The surface this binder covers is mostly helical, with a little loop at its edges. It offers alanines and a methionine for nonpolar contact, among charged side chains of both signs. It belongs to a bacterial dinitrogenase iron-molybdenum cofactor biosynthesis protein, and our partner for it is a minibinder of 94 residues. Every structure and binding outcome here is a computed prediction, and none comes from an assay.

Here is the target: MNIAICTTGESLDSNLDERFGRCENFLIYNSETEKFTVVKNRAKDEASGAGRNAVKQLSENGVDLVLAPHIGPKGLTALEAMEIEAYDFGDSKSVEDAINNFKAGILEKVTNRKGGLRKV

And here is the starting binder: DEEEEREEEIRELFRDLRLGIFDIFEEYNVDPEVMKIVMKMIRKFRKSKPENLKDVLRKIRKFLKKEKVPNAEEIFLKIKRILERFVKRLRRLR

Co-folded model of the target and the binder:
Amino acid sequence: MNIAICTTGESLDSNLDERFGRCENFLIYNSETEKFTVVKNRAKDEASGAGRNAVKQLSENGVDLVLAPHIGPKGLTALEAMEIEAYDFGDSKSVEDAINNFKAGILEKVTNRKGGLRKV
Amino acid sequence: DEEEEREEEIRELFRDLRLGIFDIFEEYNVDPEVMKIVMKMIRKFRKSKPENLKDVLRKIRKFLKKEKVPNAEEIFLKIKRILERFVKRLRRLR
Repeated sequence: MNIAICTTGESLDSNLDERFGRCENFLIYNSETEKFTVVKNRAKDEASGAGRNAVKQLSENGVDLVLAPHIGPKGLTALEAMEIEAYDFGDSKSVEDAINNFKAGILEKVTNRKGGLRKV
Repeated sequence: DEEEEREEEIRELFRDLRLGIFDIFEEYNVDPEVMKIVMKMIRKFRKSKPENLKDVLRKIRKFLKKEKVPNAEEIFLKIKRILERFVKRLRRLR
């Protein structure tokens, strides 16, 4: 499984980036091999469409899910269209911390809020 | 083994399909909600036999027109080309 993490750096001890569509880098971690690559985000300086462009880059790199900060509705829609899950890295302190928190099952899955607030 | 390699090739073929559709919608600056709905129609087709290609294309064309998507006919023809190529490639793997 290929997991992307929004980061300002190029290593597992790097800081998380608080931006999704305009983050500096995506660190792409393979959960089976425990190896990673780093992809510089081509979309960080674009005038518009940064979220959609980020999703395209994730798909091009075979990403199955992303650990990210807040993602706007259009970004979430694009992730859903491309079959990429998103998790909020929350209070995680580094890329490696976010990966460990994801593996521990404590990160919250991010979805559009249409289904979770209806009366049953 | 050969079965695992074929399964990976099929997954890659579906990823290429999604990227191709994404590129079309990006080229025409179409709302991601429109793309999401078209992808859902294609996902349903993925679960059925390839002989249903005509039905999914009709639904996509009708949807783009109903939503008054700018350049709907151009977009539809590009989607049709990609889906036709996808079906041919999928048949070679199965």

The binder's first helix lies against target K56, S59, E60 and M82, while its second runs past target T77, E80 and A81. Both reach target R52 and E83. Each design mutates the binder and is compared with the parent sequence, meaning the best one so far.

We begin with M35→L, in the second helix, where the methionine rests against target A81. Predicted affinity rises, and this becomes the parent sequence. Leucine keeps the same partner, so the contacts alone do not explain the gain. Plausibly, a less flexible side chain that suits a helix covers the alanine at a lower cost in lost motion.

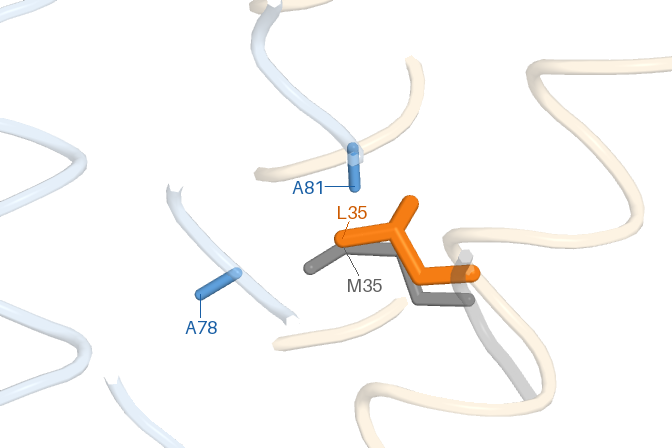
M35→L beside target A78 and A81, with the old side chain in gray, the new one in orange and target residues in blue. Only one of the repeated predictions is pictured each time, with dashes for its possible hydrogen bonds; a bond that most other predictions lack is treated as absent in the text.

Next is N29→E + V30→Y + M39→F. In the loop between the helices, N29 hydrogen-bonds to target R52 and V30 grazes it, while M39, in the second helix, lies against target A81. The predicted loss is large, and we keep the parent. No reliable binding arrangement emerges. Either new ring might crowd the interface, or the loop might miss its asparagine, but we cannot separate these effects.

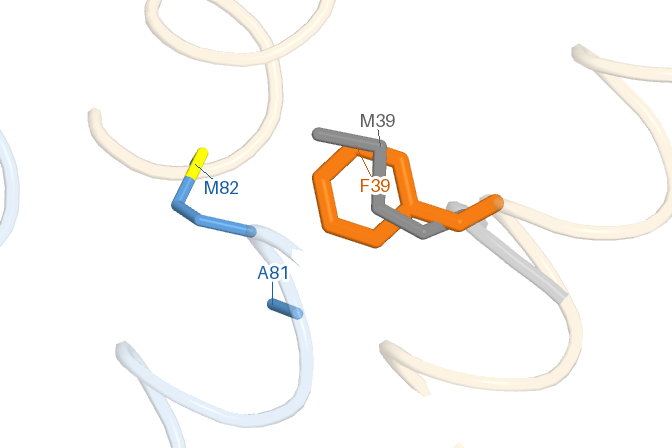
M39→F with target A81 and M82.

Now take M39→Y alone, again replacing the methionine that meets target A81. The modelled interaction gets much weaker. The binder has no convincing placement, and this time a single mutation is responsible. I infer that the space beside A81 suits a flexible, nonpolar chain better than a rigid ring. The phenylalanine we just saw may have had the same difficulty.

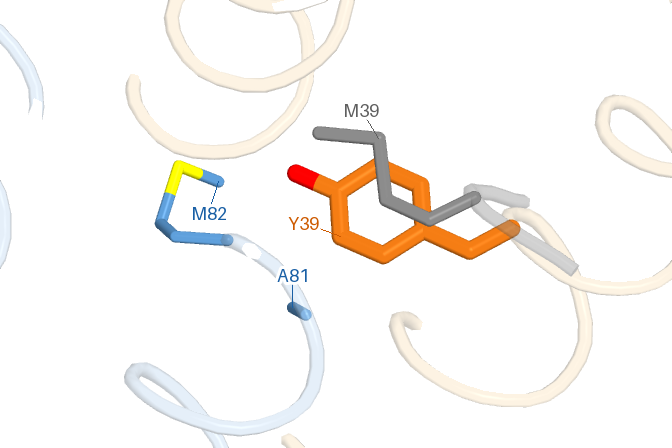
M39→Y with target A81 and M82.

R18→N takes us to the first helix, where the arginine leans on target M82 and E83 and forms a salt bridge with E83. Predicted affinity falls sharply. Asparagine only brushes those residues, and the salt bridge is gone. Binder R43 picks up a hydrogen bond to the backbone of target A81, evidently too little to compensate. Position 18 seems to need arginine's reach, its positive charge, or both.

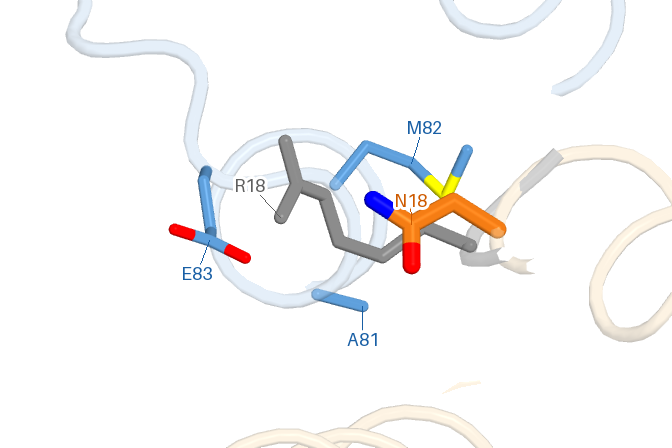
R18→N with target A81, M82 and E83.

With L19→V + F22→L + L35→I, we exchange one set of hydrophobic residues for another. L19 contacts target S59, E60 and M82, F22 contacts target R52, K56 and M82, and L35 meets target A81. The combination is expected to reduce affinity greatly. The complex can no longer be modelled with confidence. Smaller side chains at 19 and 22 may leave M82 poorly covered, and valine and isoleucine, which branch close to the backbone, suit helices less well than leucine. Any of these could contribute.

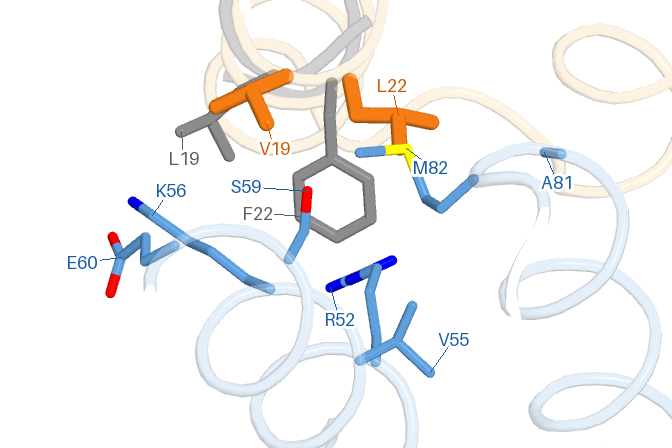
L19→V + F22→L, overlaid on the parent's pose, with target R52, V55, K56, S59, E60, A81 and M82.

M39→A + R46→A trims the second helix, where M39 touches target A81 and R46 makes a salt bridge with target E83. Predicted affinity is far lower. There is no dependable structure to inspect, but alanine can supply neither methionine's bulk nor arginine's charge. Together with the rings, this suggests that position 39 wants a close fit, although the change at 46 could account for this loss.

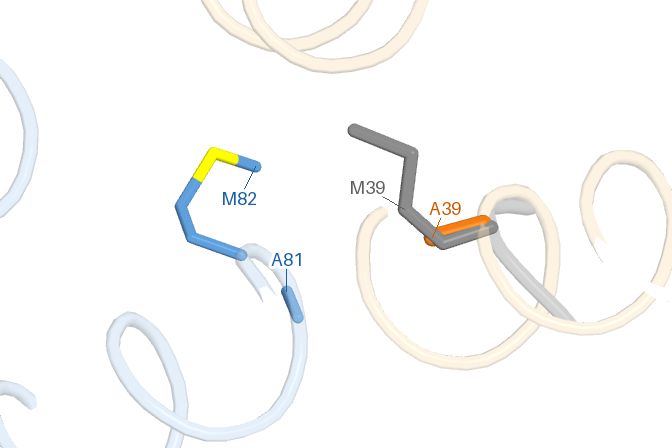
M39→A with target A81 and M82.

In R15→N + R43→Y, the first arginine sits against target G62, and the second lies along target E83 and pairs with its charge. Here we get a large predicted loss. The binder's position becomes uncertain. Removing positive charge near an acidic part of the target is a reasonable suspect, as is tyrosine's bulk, but neither mutation is tested on its own here.

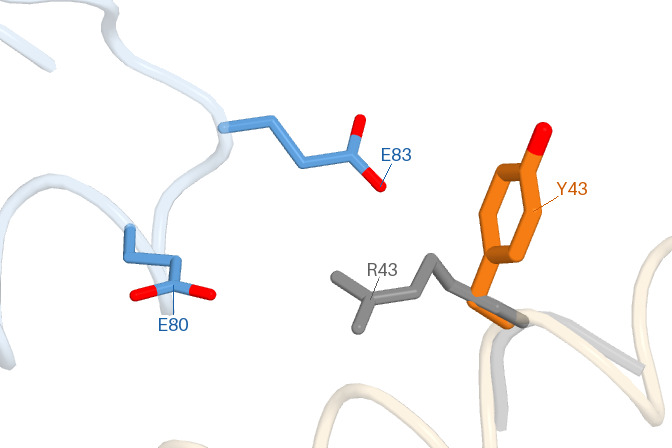
R43→Y with target E80 and E83.

What about R15→T, changing only the arginine next to target G62? Predicted affinity is about the same, so the parent stays. The structure does change, however. The binder shifts, and T15 contacts target K56, S59 and E60, hydrogen-bonding to S59. Binder R11 bonds to the backbone of target E60, and binder L19 reaches target R52.

In exchange, binder R18, L19 and F22 lose their packing against target E83, E60 and K56, respectively, and binder D16 comes near the like-charged target E60. These changes appear to cancel, so arginine is not indispensable at 15.

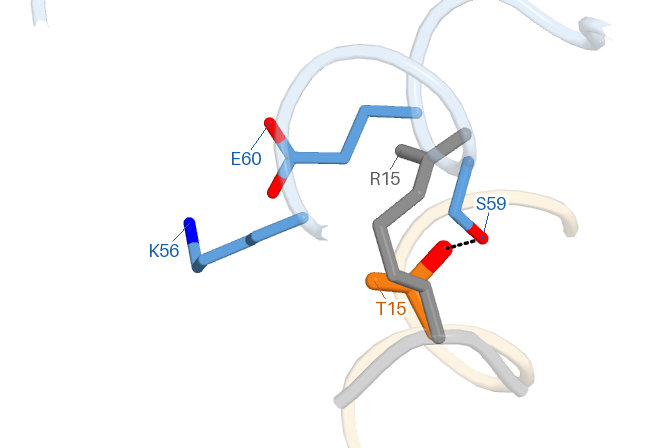
R15→T with target K56, S59 and E60, the old binder overlaid on the new pose.

We turn to P32→I + K47→R. The proline, at the start of the second helix, touches target T77, while K47 has no lasting contact with the target. The modelled interaction gets stronger, and both mutations enter the parent sequence. I32 now nestles among target R52, K74, T77 and A78, and R47 still makes no consistent contact. Isoleucine is the likelier contributor, since it can cover the alanine and the carbon-rich parts of its polar neighbours, though the pair is not separated.

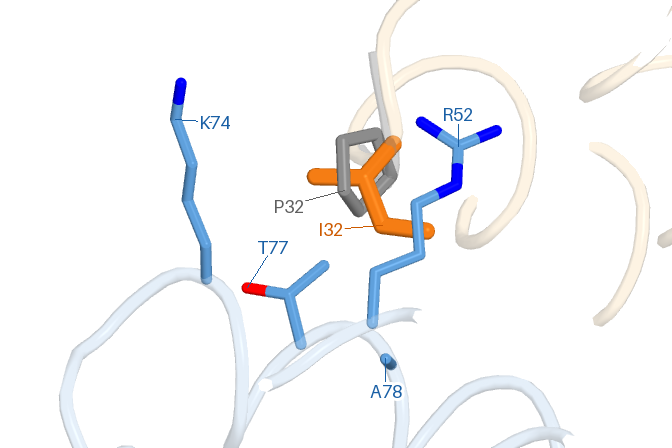
P32→I with target R52, K74, T77 and A78.

R15→D + K36→Q changes the arginine by target G62 and the lysine lying across target T77 and E80. Predicted affinity drops a long way. No well-defined complex is found. Both mutations make the binder more negative: aspartate could repel target E60, and glutamine cannot offer a charge to target E80. Either or both may matter.

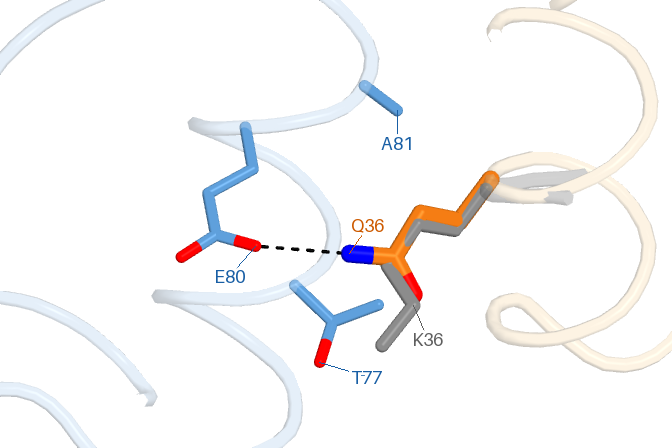
K36→Q with target T77, E80 and A81.

Consider I32→R, replacing the isoleucine held among target R52, K74, T77 and A78. This is expected to reduce affinity substantially. The prediction no longer settles on a binding mode. Arginine would probably bring a positive charge between target R52 and K74, a problem that neither proline nor isoleucine poses.

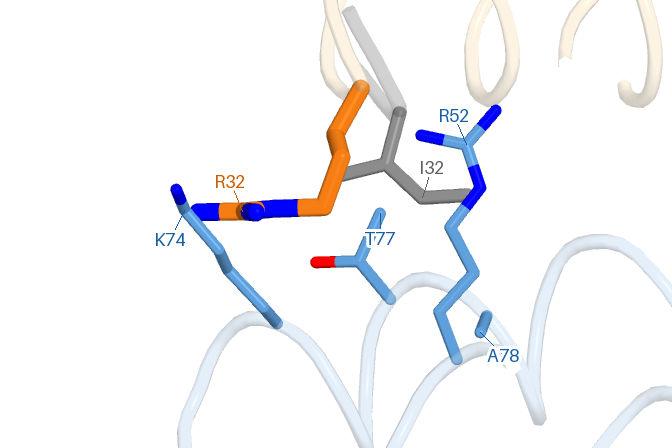
I32→R, overlaid on the parent's pose, with target R52, K74, T77 and A78.

R43→K swaps basic residues in the second helix, where the arginine currently rests against target E83. Predicted affinity is essentially unchanged, and we retain arginine. Lysine makes only glancing contact with E83, so close packing there seems dispensable. Keeping a flexible, positive side chain may be enough, which would also fit the loss in the design containing tyrosine.

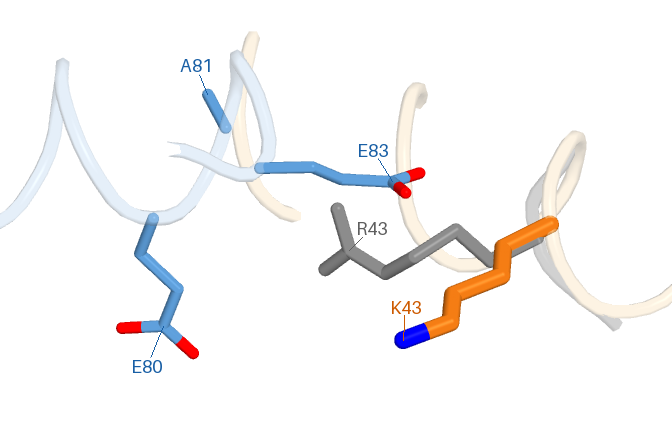
R43→K with target E80, A81 and E83.

Now we have L17→M + G20→A + K36→R. Neither L17 nor G20, both in the first helix, has a persistent target contact, while K36 lies against target T77 and E80. The result is a predicted gain, and all three mutations pass into the parent sequence.

R36 keeps those contacts and makes a salt bridge with target E80, as lysine did in the starting binder. Binder E33 loses its hydrogen bond to target T77, and M17 and A20 remain without regular contacts. Arginine may pair better with the glutamate, and replacing glycine with alanine may steady the helix. The credit belongs to the set.

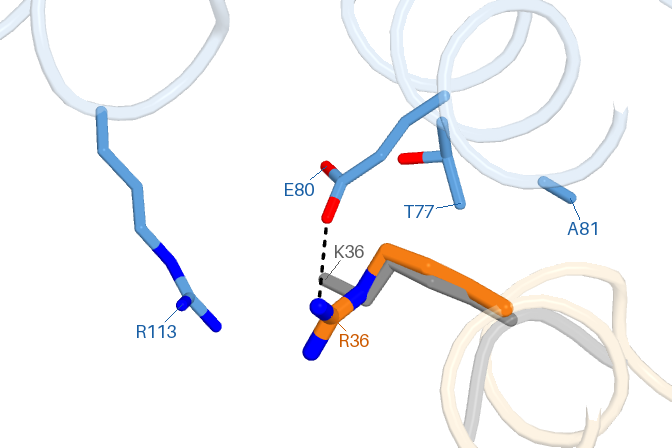
K36→R with target T77, E80, A81 and R113.

L19→F + F25→W + E26→K works along the first helix. L19 meets target S59, E60 and M82, F25 just skims target R52, and E26 forms a salt bridge with target K56. The modelled interaction gets far weaker. We have no trustworthy pose, but the chemistry suggests two hazards: larger rings could crowd the interface, and lysine at 26 would turn attraction to K56 into repulsion.

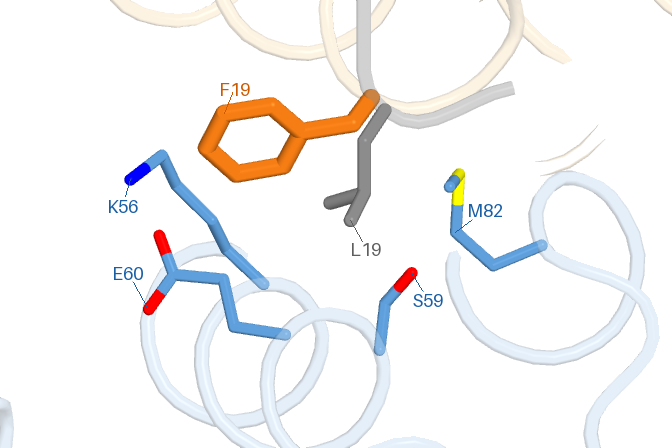
L19→F with target K56, S59, E60 and M82.

Then there is R15→Q + R18→E + F25→L. R15 touches target G62, and F25 lightly contacts target R52. R18 lies against target M82 and E83, with a hydrogen bond to the M82 backbone and a salt bridge to E83. Predicted affinity is much lower. The binder cannot be placed reliably. I suspect the charge reversal at 18, which would set glutamate against glutamate, particularly since asparagine there was costly by itself. The other mutations may contribute too.

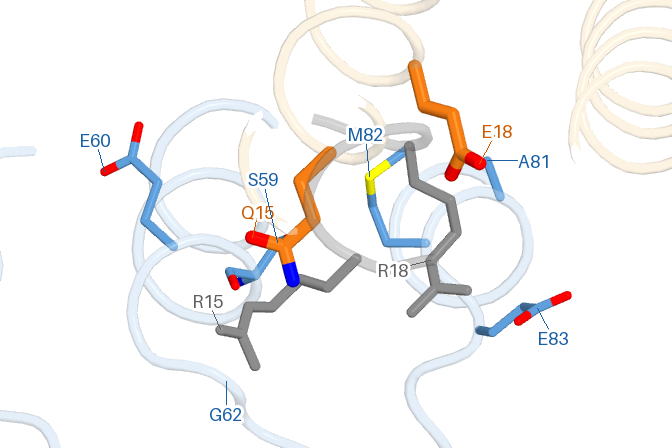
R15→Q + R18→E with target S59, E60, G62, A81, M82 and E83.

E33→L replaces a glutamate early in the second helix that has only marginal contact with target T77. Predicted affinity falls, and the parent stands. Leucine is just as peripheral, so the contacts offer no explanation. It may simply expose a greasy side chain to water where a charged one was comfortable.

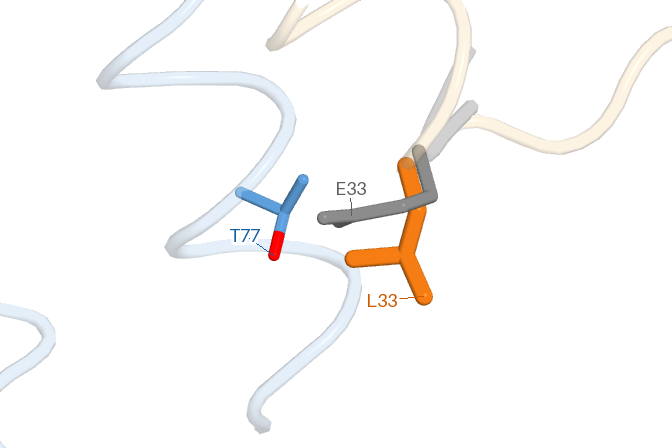
E33→L with target T77.

The best design overall therefore carries L17→M + G20→A + P32→I + M35→L + K36→R + K47→R. Its interface is modelled with confidence, and its predicted affinity is far higher than that of the starting binder.

Its sequence is: DEEEEREEEIRELFRDMRLAIFDIFEEYNVDIEVLRIVMKMIRKFRRSKPENLKDVLRKIRKFLKKEKVPNAEEIFLKIKRILERFVKRLRRLR

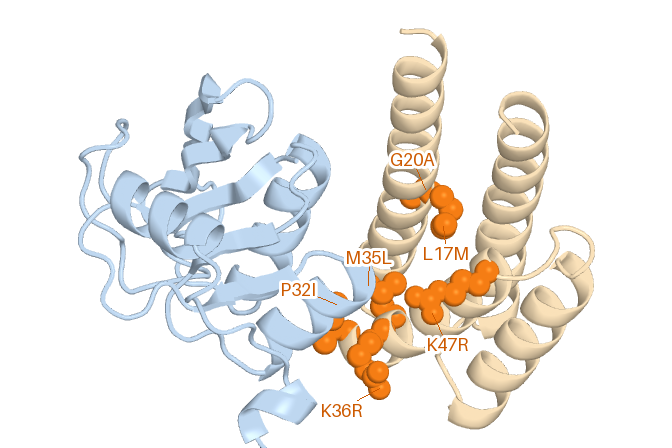
The final complex, with the target in pale blue, the binder in pale orange and side chains that differ from the start as orange spheres.

So what does this target want? The predictions favor a well-fitted nonpolar centre: binder L19 and F22 around target M82, leucine at 35 and methionine at 39 against target A81, and isoleucine at 32 beside target T77 and A78. Around that centre they favor complementary charges. Binder R18 facing target E83 has the clearest support. The best design also has R36 at target E80, R46 at target E83, and D23 and E26 at target K56, though none of these is tested alone. Position 43 accepts arginine or lysine, and position 15 tolerates threonine.

The predictions argue against tyrosine at 39, a short neutral residue at 18, arginine at 32 and leucine at the peripheral position 33. Less directly, they discourage resizing the central hydrophobic residues or reversing the charges that face target K56 and E83.